Scientist: Which surface of the target, an outer membrane lipoprotein-sorting protein from Myxococcia, does this nanobody cover? Both chains are numbered sequentially, with no antibody numbering scheme.

Target: MRARIVLWVCLVATGAGAAGAEVALEPAPEGVDARAIAARVEDIFRGRTSFMEATMTITSPRLPEPRRVSFRSWDDRPEKRSFIRILAPPKDKGMGFLKLHPNLWNYIPRVERTLRVPPSMMLQSWMGSDFTNDDLVRESSQLDDYDHSLLGVDPDQAGRRAYVLEYRPHEDAPVIWGRILSWVDSESYAPLRQDFFDEAGERLREQHFADIRDVQGRPFPHSWSMTPLDKEGHETAIEIHAVRFDEDFDDAIFTKRNLTRAQVRGLGK

Starting nanobody: QVQLVESGGGLVQPGRSLRLSCAASGYNISFKFMAWYRQAPGKQRELVASISVLGNTNYADSVKGRFTISRDNGKNTVYLQMNSLKPEDTAVYYCNVLFGVYWGQGTQVTVSS

A model of the two together, with the target as the first chain:
């Protein structure tokens, strides 16, 4: 009589007050390269270059109505540069964010001022949302700043069989996360979910991805949500209206001159 | 506590219509990502329809043109209008919020020829 023992890895949230579900994982398959999966996920989100047009919806109990911010984003991964232009609402229109690694500048057209965002503020809220400046301008890299391991397989993450990866930051990485758990569709490698933990092991926020459609061979999620787990009723969602990967950008996009222009002129594709 | 309660399922002939409702309590569905999933016996749960925070809708190819997702924020309720039902639509239908965080108990839809 053969006894087969199936070892399950239980993921337990260690923080008080976290409502995280304990996930019963199937054993990790042999020969699956966790770093290769993390590299594929980063390529899905960023490509070599990316252009996006999106709307962010910020919900909190203190707002009588959700606050919406529409923007365009240009990201150039090899050159470590990023530009964001706010399109709406009217009070924020023309605001810009320019990242030329390691520096971030914010242009505020109402007062015609450019402010350098100190590196210590990279992990602060972007536009009052549950996303950070780093989340939007992609200063850190979940591929390059972390070590990766495969914990197992979640058989049903919202109807999908998913690899569950653990990302642990390098000792000197400029991030506040002690670990990230990443759910990746085991067939398509579509990103599905990420849970973020502090250095004490408390789960602080969940990011979820939906509306996954093919974009240039990438299973790209067009709906993103961020839920802070210590702020009841708070949620920020990003909805992607347009996305294009691997275009060559005009260098003029990534300049302080473009940042401070009164009008956004045909620089984005 | 968060509860999602589906209703409106039943037995219907092919070609007929049903309207499913998902009433939420303990959670405000206004401006949230909401979805309907279904699960046929022995099959994995599949996404049927979703409605984004901005109200944009998406559908599985198998139901596109026949099903419509909508929501009524005043009633804290999400709907699935199912037209031109086929035997292949037979399943338990689940309402979902926050990308699979909260699920309803499900409502059975049976389309029998």

Colleague: It covers a face of beta strands and the neighboring loops. The target's His208, Phe209, Ala210, Ser223 and Ser225 lie under CDR1 and CDR3, with the acidic Glu235 and Glu239 alongside, while the nanobody's framework meets the loop around Ala158. All structures and binding effects here are computed, not measured.

Scientist: The first variant is F31M. The binder's Phe31, in CDR1, rests against the target's Pro66. What happens?

Colleague: The modelled interaction gets much weaker, and no reliable binding arrangement emerges. Aromatic rings stack well on proline, and flexible methionine is probably a poor substitute.

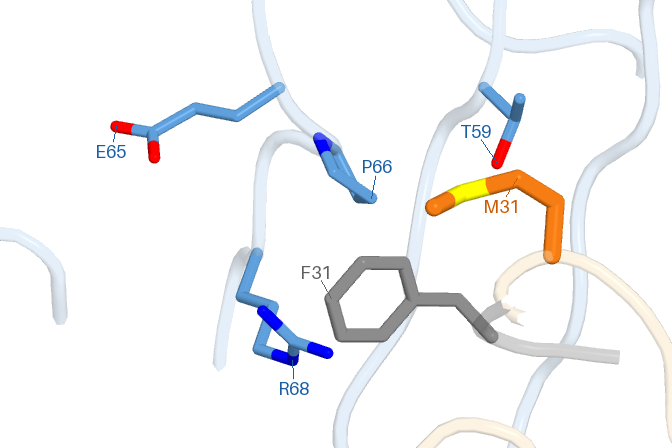
F31M near the target's Pro66 and Arg68, with the old side chain gray, the new one orange and target residues blue. In every panel, a dashed line is a polar contact in that particular model; the text counts only contacts that most of the models share.

Scientist: What about L98F in CDR3? Leu98 only grazes the target's His208 and Glu235.

Colleague: Predicted affinity increases, so this becomes the parent, the design on which further replacements are made. Phe98 lies against Thr227 and Glu235, while the binder's Tyr27 gains a hydrogen bond to Glu235 and its Trp103 reaches Ala158. The larger ring probably fills space that leucine leaves empty.

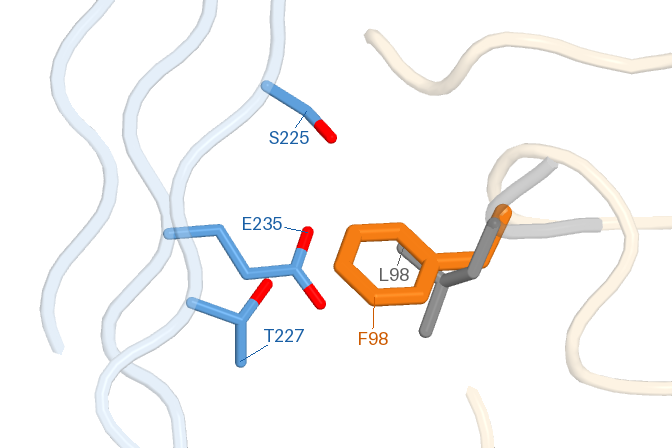
L98F with the target's Ser225, Thr227 and Glu235.

Scientist: Next is F33S+S52H. Phe33 covers the target's Ala210 and Ser223, and Ser52, in CDR2, hydrogen-bonds to Glu239.

Colleague: This is expected to be a far weaker binder, with no dependable placement. Serine may leave that patch uncovered, or histidine may crowd Glu239; the pair doesn't separate these explanations.

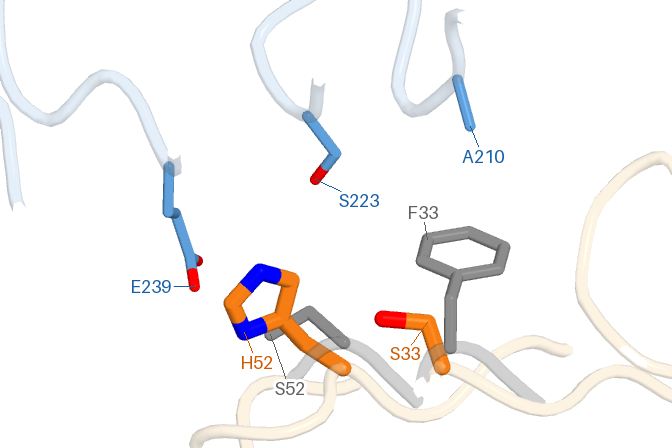
F33S+S52H laid onto the parent's pose, with the target's Ala210, Ser223 and Glu239.

Scientist: And F98Y, adding a hydroxyl to the ring that touches Thr227 and Glu235?

Colleague: It is predicted to impair binding severely. Tyr98 hydrogen-bonds to Thr227, but the nanobody shifts, and its framework loses contacts with the target's Ala158 and Gly159. Accommodating the hydroxyl seems to cost more than the bond returns.

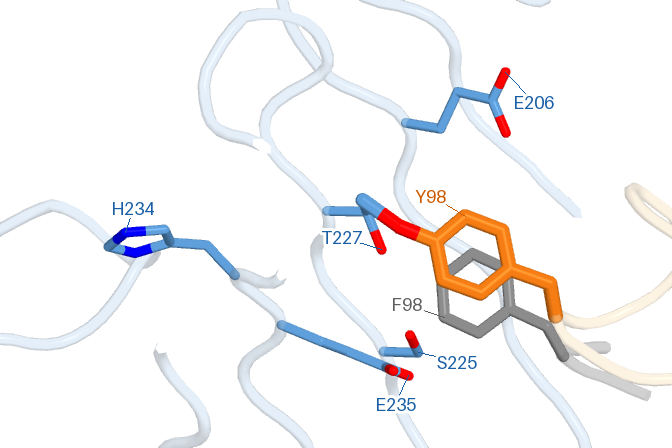
F98Y with the target's Ser225, Thr227 and Glu235.

Scientist: Consider S52N+F99A. Ser52 bonds to Glu239. Phe99, in CDR3, covers His208, Ala210, Ser223 and Ser225, and its backbone bonds to His208.

Colleague: The pair is predicted to be beneficial, and both are carried forward. Ala99 keeps that backbone bond and adds one to Gln157. Asn52 sits against Glu239, which also gains a backbone bond from the binder's Val53, although the binder's Lys32 loses its salt bridge to Glu235. Two adjacent rings may have been competing for space, but neither replacement can be credited alone.

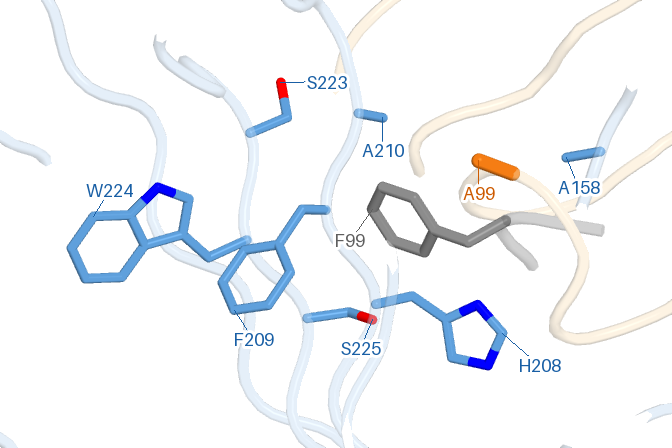
F99A with the target's His208, Ala210, Ser223 and Ser225.

Scientist: Lys32, in CDR1, now simply leans on Glu235. How does K32N fare?

Colleague: Predicted affinity decreases sharply, and the complex has no trustworthy arrangement. Even without a salt bridge, a long, positive side chain probably suits this acidic spot better than a short, neutral one.

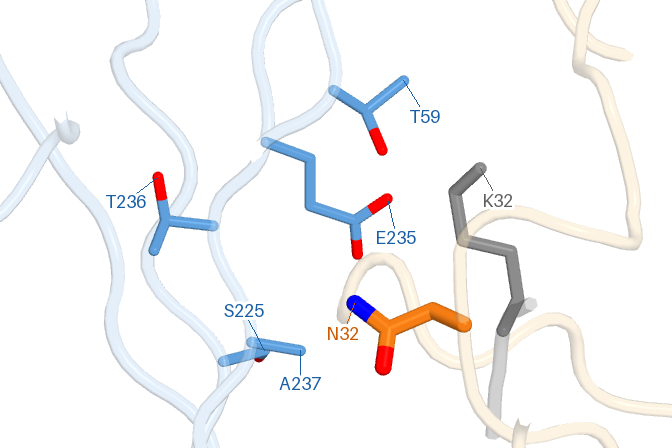
K32N laid onto the parent's pose, with the target's Thr59 and Glu235.

Scientist: Then A99I, where alanine bonds through its backbone to Gln157 and His208?

Colleague: The modelled interaction gets far weaker. Ile99 touches Ser225 and Glu235, but the nanobody moves and both backbone bonds disappear, as does one from Phe98 to His208. Branching so close to the backbone may keep CDR3 from lying against the strand.

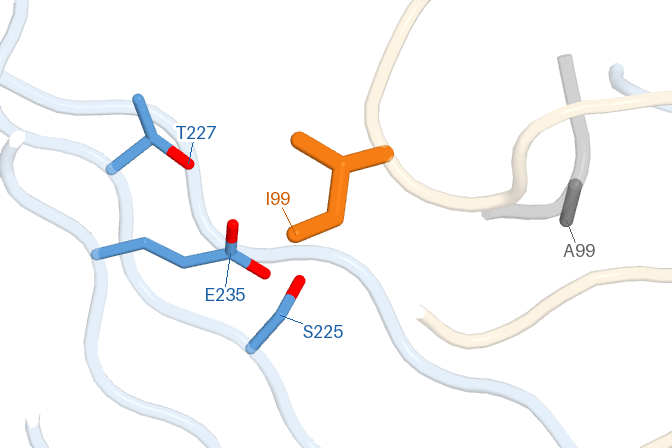
A99I with the parent laid onto the new pose, beside the target's Ser225, Thr227 and Glu235.

Scientist: In CDR2, take V53Y+L54I. Val53 touches Thr57 and Glu239, with a backbone bond to the latter, and Leu54 also touches Glu239.

Colleague: That variant is expected to be a weaker binder. Tyr53 adds hydrogen bonds to Arg68 and Glu235, and Ile54 stays against Glu239. However, the binder's Phe31 loses contact with Arg68, and its Tyr37 with Ala158. Local gains may come at the expense of the wider fit, with either replacement potentially responsible.

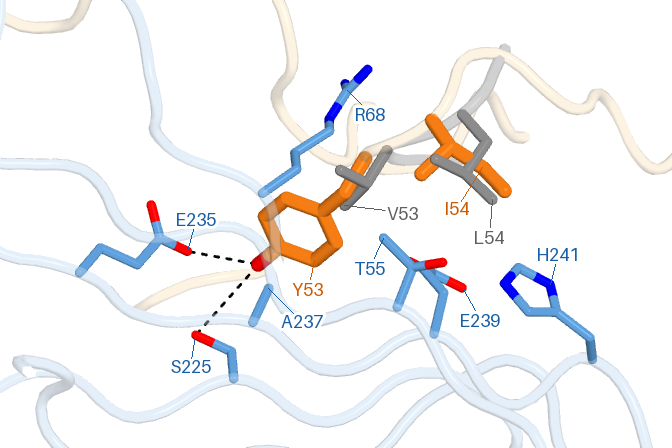
V53Y+L54I with the target's Arg68, Glu235, Ala237 and Glu239.

Scientist: In the parent, Phe31 lies against both Pro66 and Arg68. What does F31E do?

Colleague: It is predicted to be strongly deleterious, leaving no credible docking position. Glutamate could in principle pair with arginine, but it offers proline no flat, nonpolar face, which likely matters more.

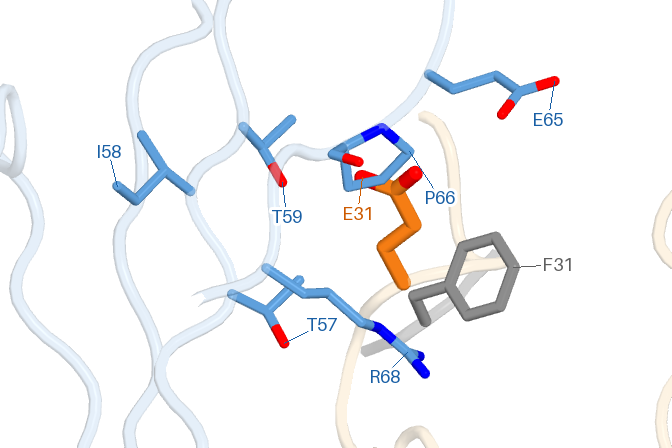
F31E laid onto the parent's pose, with the target's Glu65, Pro66 and Arg68.

Scientist: How about Y27L+Y102W? Tyr27, in CDR1, hydrogen-bonds to Glu235, and Tyr102, in CDR3, just brushes the target's Ala16.

Colleague: Predicted affinity decreases greatly. Leu27 makes no lasting contact, Trp102 meets Ala18, and the nanobody repositions. Losing the hydroxyl that bonds to Glu235 is a plausible cause, though the bulkier tryptophan could contribute.

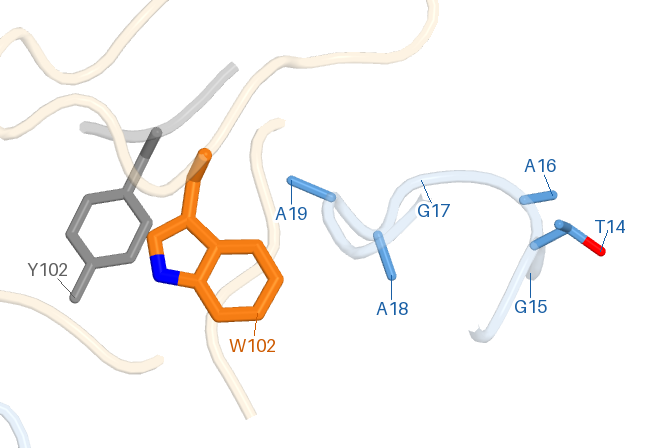
Y102W with the target's Ala16 and Ala18.

Scientist: Now L54T+V101Q. Leu54 touches Glu239, and Val101, in CDR3, touches His208.

Colleague: The modelled interaction gets stronger, making this the parent. Both new residues keep the same partners, but the binder settles differently: Phe98 gains contact with His208, Lys32 reaches Thr59, and Val53's backbone bond moves from Glu239 to Arg68. Polar side chains may suit these polar neighbors better, though this variant cannot show which matters.

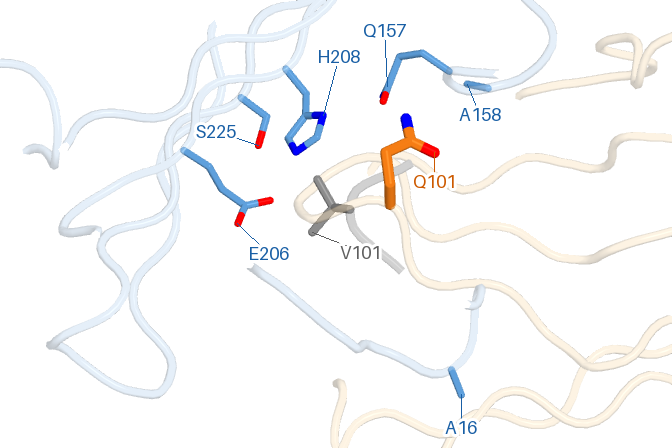
V101Q with the target's Gln157, Glu206 and His208.

Scientist: What of F31P, with Phe31 still resting on Pro66?

Colleague: It is expected to be a much weaker binder, without a convincing bound arrangement. Proline restricts the loop's backbone and, like methionine and glutamate, lacks the aromatic face this site appears to favor.

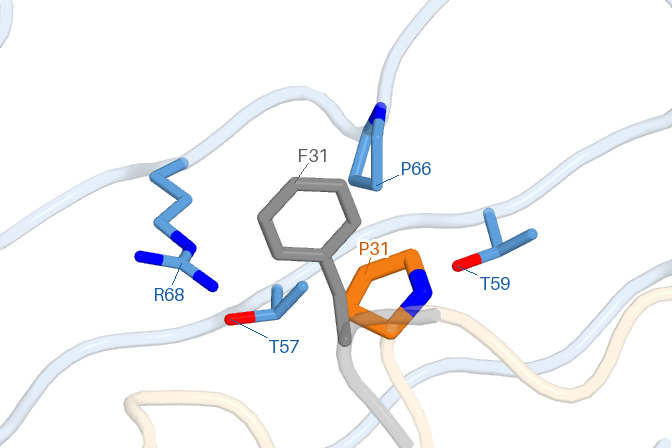
F31P laid onto the parent's pose, with the target's Pro66 and Arg68.

Scientist: And F33V+T54I? Phe33 covers Ala210 and Ser223, while Thr54 sits against Glu239.

Colleague: Together they are predicted to impair binding heavily, and the nanobody's placement becomes uncertain. Valine may be too short for the patch, and isoleucine too nonpolar beside glutamate. That fits the earlier variants with Ser33 or Ile54, but those also carry two replacements each.

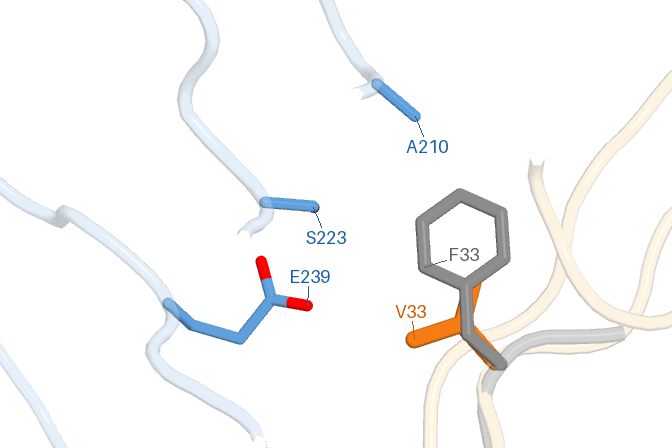
F33V laid onto the parent's pose, with the target's Ala210, Ser223 and Glu239.

Scientist: Q101V restores valine where glutamine touches His208. What is the effect?

Colleague: It is predicted to be neutral, so Gln101 stays. Valine still touches His208, and the binder shifts, with Phe31 trading Pro66 for Arg68 and Lys32 regaining its salt bridge. This suggests that L54T supplies most of the earlier pair's predicted benefit.

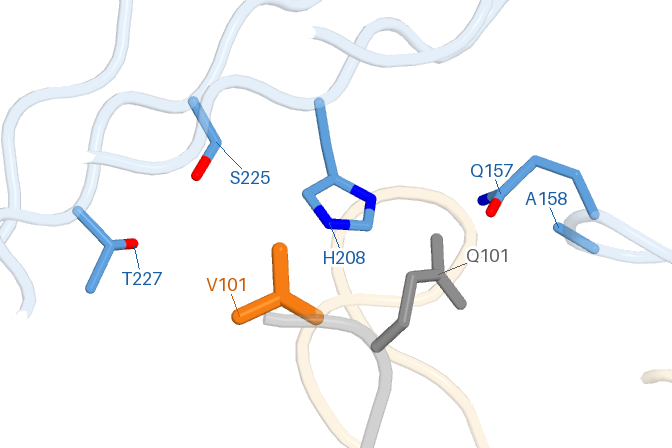
Q101V with the target's Gln157, Ala158 and His208.

Scientist: What about F98L? Phe98 now spans the target's His208, Phe209, Ala210, Ser223, Trp224 and Ser225.

Colleague: Predicted affinity decreases steeply. Leucine reaches only His208, Ala210 and Ser225, and the binder's Lys32 and Val53 lose contact with Thr59 and Ala237, respectively. The ring apparently covers these strands in a way leucine cannot.

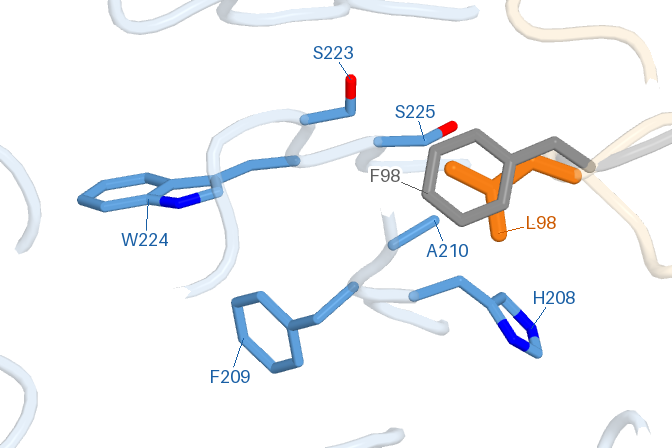
F98L with the target's His208, Phe209, Ala210, Ser223, Trp224 and Ser225.

Scientist: Which design comes out best overall?

Colleague: The one carrying S52N+L54T+L98F+F99A+V101Q. It is expected to be a far stronger binder than the starting nanobody, and its interface is modelled with confidence.

Final nanobody: QVQLVESGGGLVQPGRSLRLSCAASGYNISFKFMAWYRQAPGKQRELVASINVTGNTNYADSVKGRFTISRDNGKNTVYLQMNSLKPEDTAVYYCNVFAGQYWGQGTQVTVSS

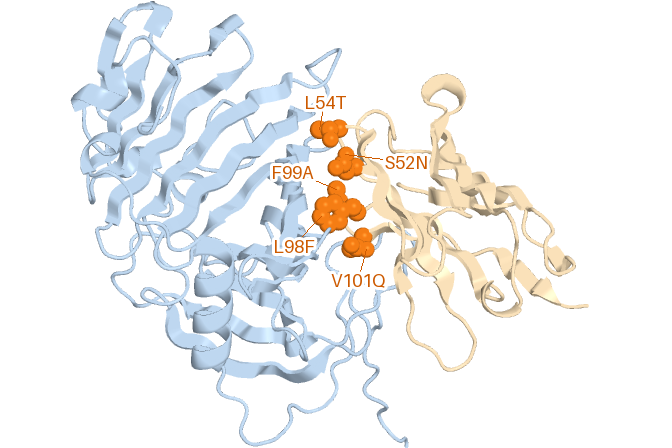
The final complex, with the target pale blue, the binder pale orange and side chains that differ from the start as orange spheres.

Scientist: So what does this target want from a binder?

Colleague: The predictions favor phenylalanine at binder position 98, across the strands bearing His208 and Ser225, and at 31, against Pro66, with long, positive Lys32 near Glu235. Evidence from paired replacements also points to Phe33 over Ala210 and Ser223, Tyr27 bonding to Glu235, and a small residue at 99. Around Glu239, they favor compact side chains: polar Asn52 and Thr54 flanking Val53. Position 101 accepts glutamine or valine, and the framework keeps its hold on the Ala158 loop.

They argue against removing the ring at 31 or 98, adding a hydroxyl at 98, putting a short, neutral residue at 32, or placing isoleucine at 99. An extra hydrogen bond is no assurance of higher predicted affinity when it disturbs the fit elsewhere.